The target is UPF0122 protein D7V82_03080, from Bacteria.

Target sequence: MMEQTRKGEGLEERIELSLLYDFYGALLKENQQRMFEASVLEDYNFTEIAEEEGISRQGAYDAIKRAAKQLRVYEEKLGLVAKFERQKELVKALHNELQGLGVPEEEERWKRVFKILEDILEE

Starting binder sequence: SAEREERRRQSEEIVEAAKTMSNREVLAEALRAAEEGRPEQAIVYLIARLVENPGEPLGRVDRERAREVLDLVAESGKFSTISAYPLRDLLGVN

Modelled complex:
Amino acid sequence: MMEQTRKGEGLEERIELSLLYDFYGALLKENQQRMFEASVLEDYNFTEIAEEEGISRQGAYDAIKRAAKQLRVYEEKLGLVAKFERQKELVKALHNELQGLGVPEEEERWKRVFKILEDILEE
Amino acid sequence: SAEREERRRQSEEIVEAAKTMSNREVLAEALRAAEEGRPEQAIVYLIARLVENPGEPLGRVDRERAREVLDLVAESGKFSTISAYPLRDLLGVN
């Protein structure tokens, strides 16, 4: 991930990588997990990561790039992120349909329904 | 932190062990982890096994064991239903 050269693309890529990491990060080797977390989740730059790990800046960049590639290989094999996203889209669509039907949202049963849906979507 | 480093070390250990384990052995270790209050480790066992054998269906006994594991993971409160659904679906234990 480049720090500030492609902000729009960088944000979308960080979101994708973060989600991949949620499902597959534990499968990476320990040092890959540490560097990936530092870069993608904690926004350290490659120089800082390289100093902490005792390697070159290029080495840190390459290791993180390889980790990202490996996470995508896992997703190609298993599709867990795609399944998760599809489920969320269905819940979102249900929420929208209920609002469009004009259900009595102040009733206690409907409050519980919307609370459940909103909690699911926040995860 | 020291807790995150230990978690990473334990995950690497599980992944290495899973490479040489049968489905029965992986599910037994996953169940033990879940029963001992470590649902995160149980999940690592399951995903590591799936990565090593993508597309390989579990037999009935193994699916029943996987269901037990995932039910315990759900009871822990550490994993949401929607986050667990992809894994349940892939394992055939909805």

All structures and binding changes here are computed by a model that assesses predicted interfaces, and none is measured.

Q: Can you predict the direction in which the binder changes R9M+V51K shift affinity for the target?

A: Sharply downward, and the model finds no reliable bound arrangement. Binder R9 only grazes target E30, whereas V51, in helix 3, sits against target L27, Y74 and L78. Burying a charged lysine in that greasy patch is the likelier problem, though the changes are not tested separately. The starting design stays.

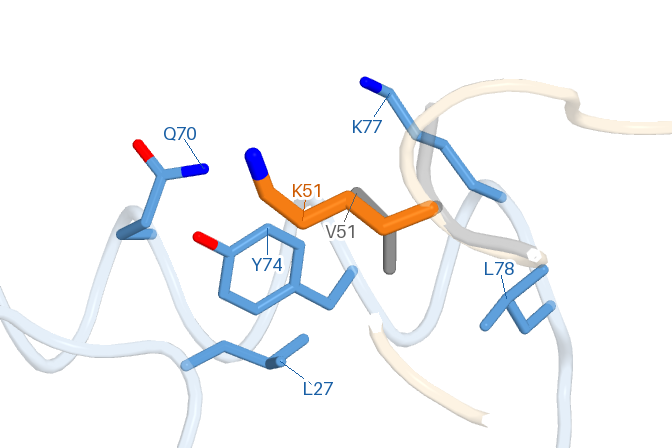
V51K is overlaid on the earlier pose near target L27, Y74 and L78, with the old side chain gray, the new one orange and target residues blue. Here and below, any dashes link polar atoms that lie close in one sampled model; a bond that most other predictions lack is treated as absent in the text.

Q: Which direction does predicted affinity move with L50K?

A: Steeply downward, again without a trustworthy pose. Binder L50, also in helix 3, rests on target L78. A leucine offers nothing to offset a positive charge, which probably explains the loss. The change is dropped.

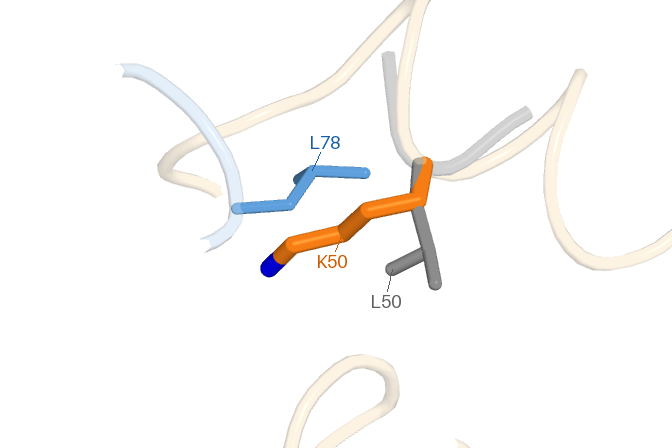
L50K is overlaid on the earlier pose beside target L78.

Q: Were the binder to carry I82L+P86A, how would it fare against the best design so far?

A: Likely worse. In helix 5, binder residue 82 keeps target F84, Q87, K88 and I120 but loses E123. Binder P86 touches target F23, L80, K83 and F84, and the smaller alanine retains only K83. Binder T81 replaces S80 in hydrogen bonding to target E123. Thinner packing may be the cost of this pair, which is not kept.

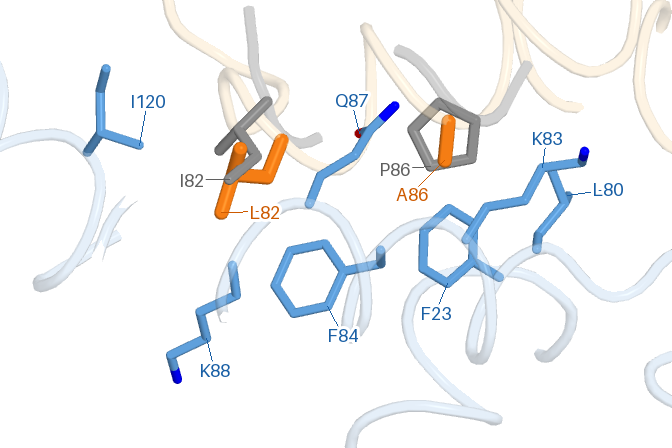
I82L+P86A is shown with target F23, L80, K83, F84 and I120.

Q: Can you predict how R4H+V15L shifts affinity?

A: Affinity likely drops a long way, and no dependable pose emerges. In helix 1, binder R4 forms a salt bridge with target E42, and V15 lies against target L27. Histidine is shorter than arginine and mostly uncharged, while leucine needs more room than valine, so either could contribute. Neither is kept.

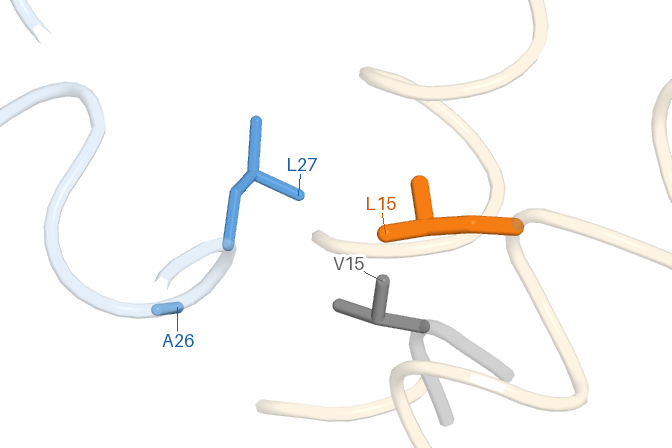
V15L is shown beside target A26 and L27.

Q: Which way does predicted affinity move with E5Q+R7T+E16Y?

A: It stays about level. Binder E5 pairs with target R34 but also sits near the negative E30; glutamine only brushes them, perhaps giving up attraction and repulsion together. Binder residues 7 and 16 lose faint contacts with target E37 and K29, respectively. The starting design remains the best so far.

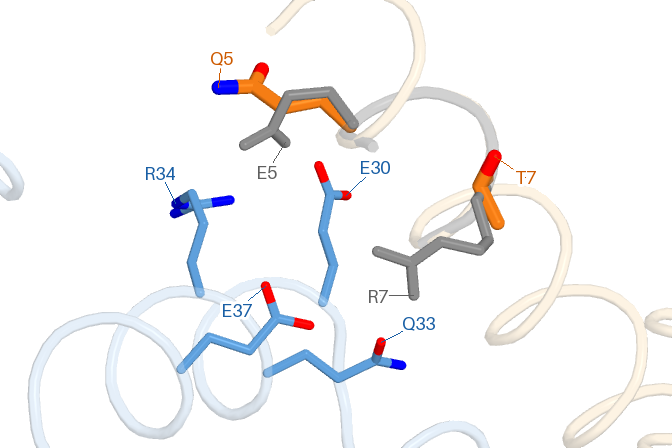
E5Q+R7T is shown with target E30, Q33, R34 and E37.

Q: With R9K+E12K+P54L, how would the binder compare with the best design so far?

A: Likely far worse, with no convincing pose. Binder R9 hardly reaches the target, but E12 lies against target K29 and hydrogen bonds to the backbone of E30. The binder's loop residue P54 rests on target K77. A lysine at 12 might repel K29, and losing proline might loosen the loop. The causes cannot be separated, and all three changes are dropped.

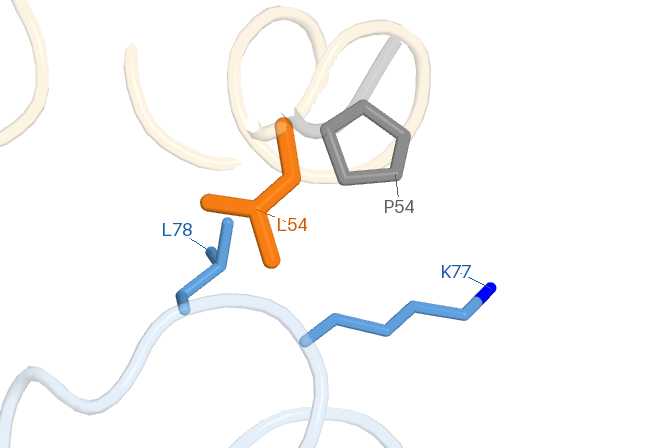
P54L is overlaid on the earlier pose near target K77 and L78.

Q: Can you predict the direction in which S83R+P86A shifts affinity?

A: Upward; affinity likely rises. Binder S83 barely reaches target F23 and F84, whereas arginine lies along both and forms a salt bridge with target D22. Binder A86 keeps F23, and its backbone hydrogen bonds to target Q87. Binder T81 also bonds to target E123, and binder L87 meets target L80. Since P86A appeared in an earlier losing pair, arginine's long reach and charge are the more plausible source of the gain. Both changes are carried forward.

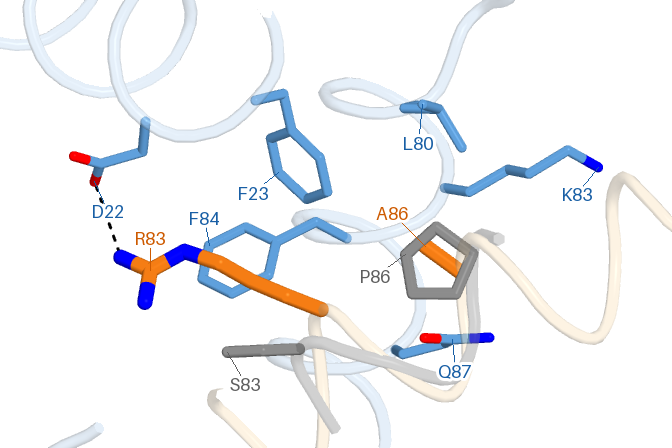
S83R+P86A is shown with target D22, F23, F84 and Q87.

Q: Which direction does predicted affinity take with R7K?

A: Neither; it barely moves. In the best design so far, binder R7 forms a salt bridge with target E37. Lysine makes no lasting contact, but binder R4 picks up E37, which may compensate. The change is not adopted.

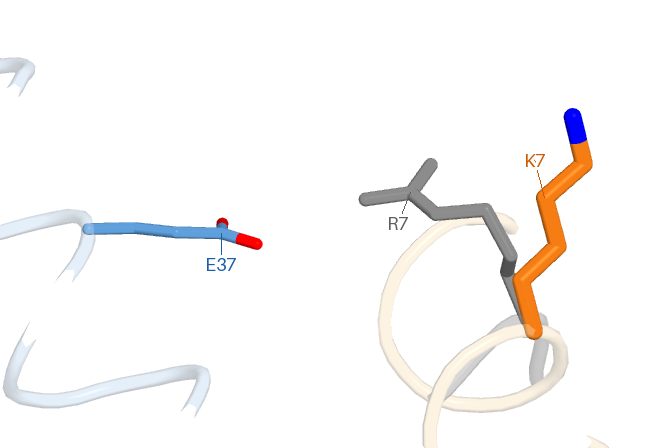
R7K is shown near target E37.

Q: Were the binder to carry V15R+I82E, how would it fare?

A: Likely far worse than the best design so far. Binder R15 still touches target L27 and adds a hydrogen bond to its backbone. Binder E82 stays against target F84, K88 and I120, but brings a negative charge close to target E123. Both changes put charges against nonpolar surface, which probably outweighs the new bond. Both are discarded.

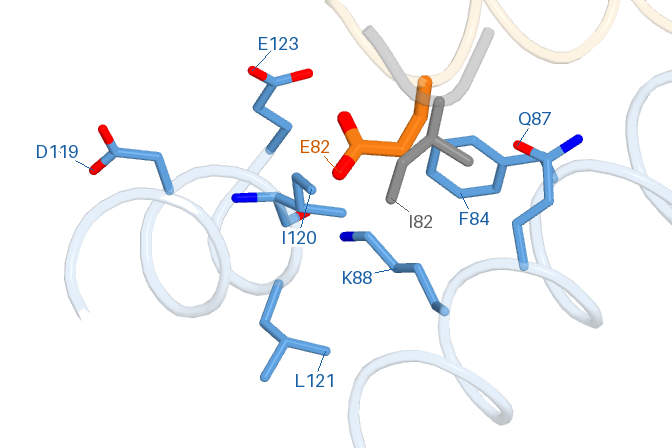
I82E is shown among target F84, K88, I120 and E123.

Q: Can you predict how I82L alone shifts affinity?

A: Affinity likely rises. Binder L82 keeps target F84, K88 and I120, although backbone hydrogen bonds from binder 82 to target E123 and from binder A86 to target Q87 disappear. The contacts do not explain the gain; leucine may fit better or favor the helix more than isoleucine does. It is carried forward, even though it belonged to a losing pair before S83R was present.

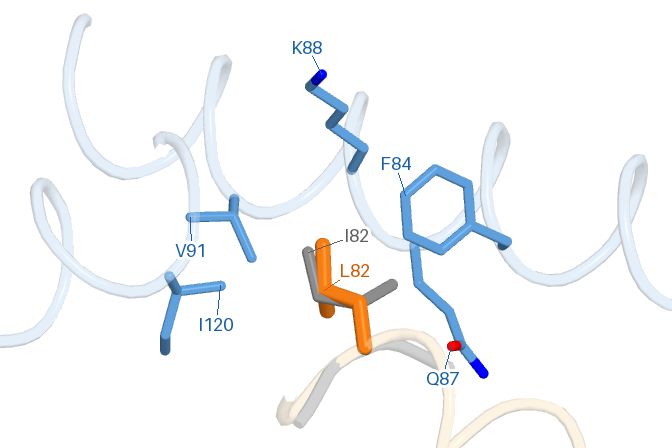
I82L is shown with target F84, Q87, K88, V91 and I120.

Q: Which way does predicted affinity move with E12D?

A: It stays roughly put. The shorter aspartate still touches target K29 and remains near the like charge of E30, but loses the hydrogen bond to E30's backbone. That bond therefore seems dispensable. Binder E12 stays.

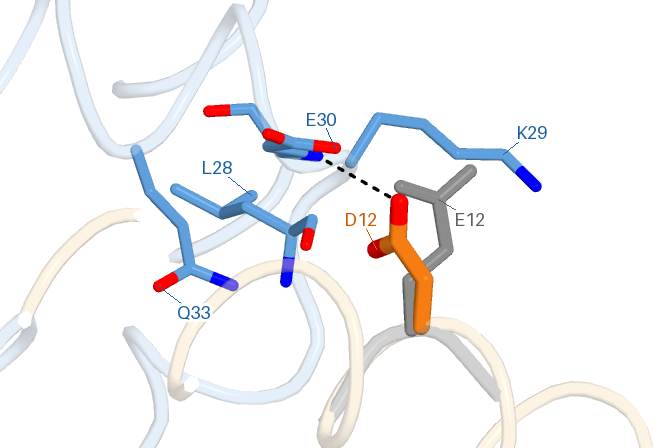
E12D is shown beside target K29 and E30.

Q: With V15L alone, how would the binder compare with the best design so far?

A: Likely far worse. Leucine still touches target L27, but binder E12 loses its packing with target K29, as does binder D89 with target K83. The larger side chain may nudge the binder out of position, which would also fit the poor results of R4H+V15L and V15R+I82E. Valine stays.

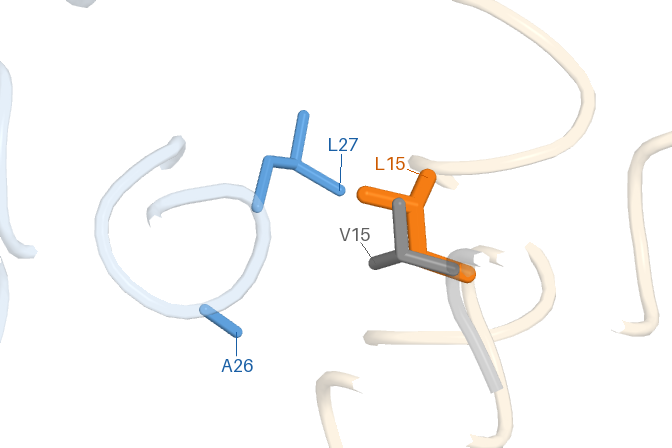
V15L is shown against target A26 and L27.

Q: Can you predict the direction in which I47L+R83F+Y85F shifts affinity?

A: Sharply downward, with no credible pose in the model. Before the changes, binder I47 touches target Y24 and L27, R83 touches F23 and hydrogen bonds to the backbone of D22, and Y85 rests on target Q87. Phenylalanine cannot supply arginine's charge or side-chain hydrogen bonds, making R83F a suspect, though an unisolated one. The set is dropped.

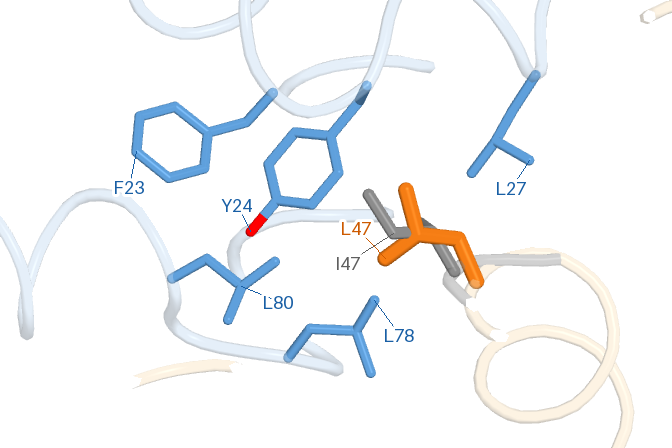
I47L is shown with target F23, Y24, L27, L78 and L80.

Q: Which direction does predicted affinity move with L82G?

A: Downward. Glycine gains a backbone hydrogen bond to target E123 but gives up leucine's packing against target F84, K88 and I120. The bond apparently cannot make up for the empty space, and glycine also tends to weaken helices. Binder L82 stays.

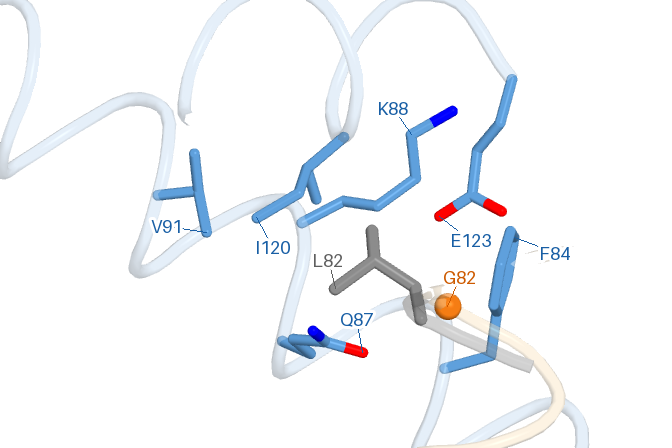
L82G is shown with target F84, K88, I120 and E123.

Q: Were the binder to carry only I47L, how would it fare against the best design so far?

A: Likely better. Binder L47 keeps target L27 and loses Y24. Binder R7 regains its salt bridge with target E37, while binder V44 and A86 lose target A26 and F23, respectively. This mixed picture offers no clear cause, but the result suggests that R83F, Y85F or both drove the earlier triple mutant's loss. I47L is carried forward.

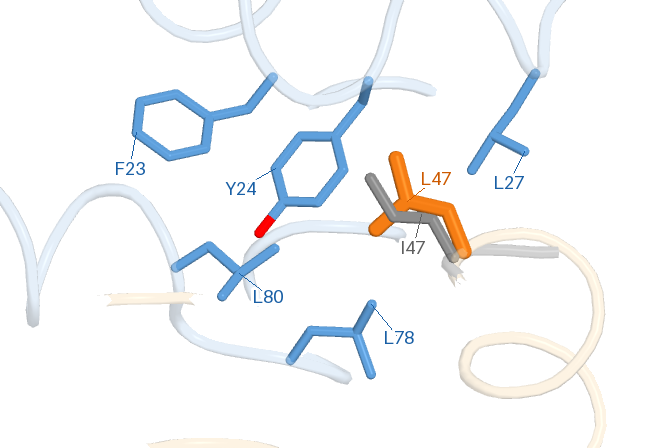
I47L is shown near target Y24, L27 and L80.

Q: Can you predict how I43V+G59S shifts affinity?

A: Affinity likely rises. Neither binder position, 43 in helix 3 or 59 in a loop, holds a steady target contact before or after. Binder R7 loses target E37, and binder V51 loses target L27. The contacts leave the gain unexplained, though an effect on the binder's own fold is possible. Both changes are kept.

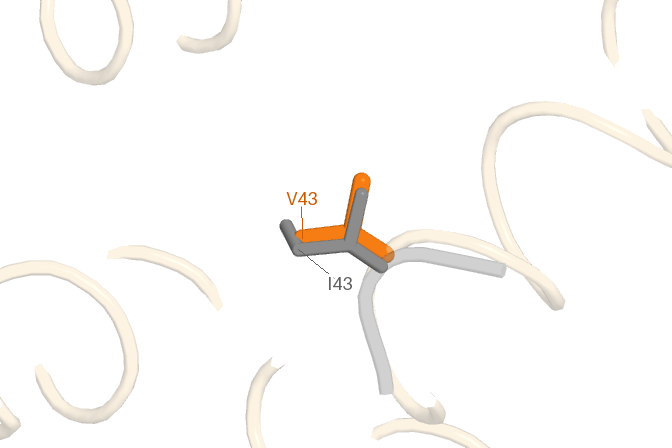
I43V is shown with no target residue close enough to draw.

Q: Which way does predicted affinity move with L50Q+A84M+L87Y?

A: Upward. Binder Y87 spans target F23 and L80, where leucine reached only L80, and binder L47 now meets L80 too. Binder Q50 still rests on target L78, suggesting that this site tolerates a neutral polar group better than lysine's charge. Binder residue 84 has no steady target contact either way. Some packing on target F84 and K83 is lost. The broad tyrosine ring is a plausible contributor, but the gain belongs to the set, which is carried forward.

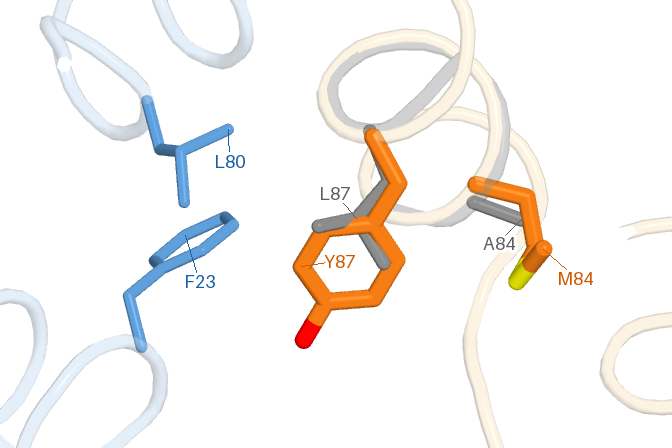
L87Y+A84M is shown with target F23 and L80.

Q: With R7Q+R83F+Y87L, how would the binder compare with the best design so far?

A: Likely far worse. Binder F83 keeps target F23 but loses the hydrogen bond to D22's backbone. Binder L87 loses F23 and only grazes target L80. Residue 7 has no steady contact before or after, while binder R4 trades its salt bridge with target E42 for a hydrogen bond to Q33. The weakened hold around D22 and F23 is the likeliest cause. None of these changes is kept.

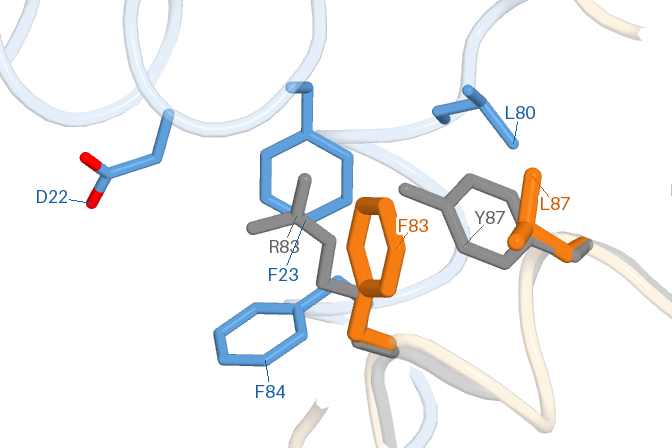
R83F+Y87L is shown with target D22, F23, L80 and F84.

The best design overall carries I43V+I47L+L50Q+G59S+I82L+S83R+A84M+P86A+L87Y. It is predicted to bind far better than the starting design, with a confidently modelled interface.

Final binder sequence: SAEREERRRQSEEIVEAAKTMSNREVLAEALRAAEEGRPEQAVVYLLARQVENPGEPLSRVDRERAREVLDLVAESGKFSTLRMYAYRDLLGVN

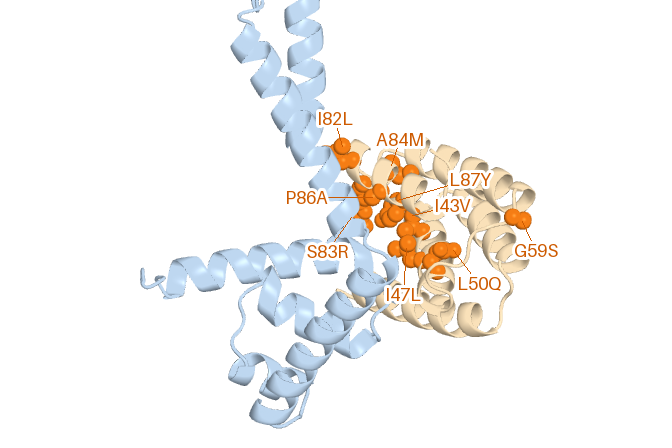
The whole final complex is shown with the target pale blue, the binder pale orange and the side chains that differ from the start as orange spheres.

For this target, the predictions favor well-fitted, uncharged side chains over the patch formed by target F23, L27, Y74, L78 and L80. On the binder, that means a small valine at 15, leucine at 47, valine at 51 and a neutral residue at 50, with Y87 and L90 covering the patch from helix 5. Binder position 82 does best as leucine against target F84, K88 and I120.

Around this core, the favored designs place binder R83 where it can reach target D22 while lying on F23. They retain salt bridges from binder R4, R8 and D89 to target E42, E37 and K83, respectively, although none of these is tested alone. Binder positions 5, 7 and 16 appear forgiving, and 12 accepts either acidic residue.

The predictions argue against extra bulk at binder 15, lysine at 50 and glycine at 82. Less certainly, because the changes came in combinations, they disfavor a charge at 51 or 82 and phenylalanine in place of R83.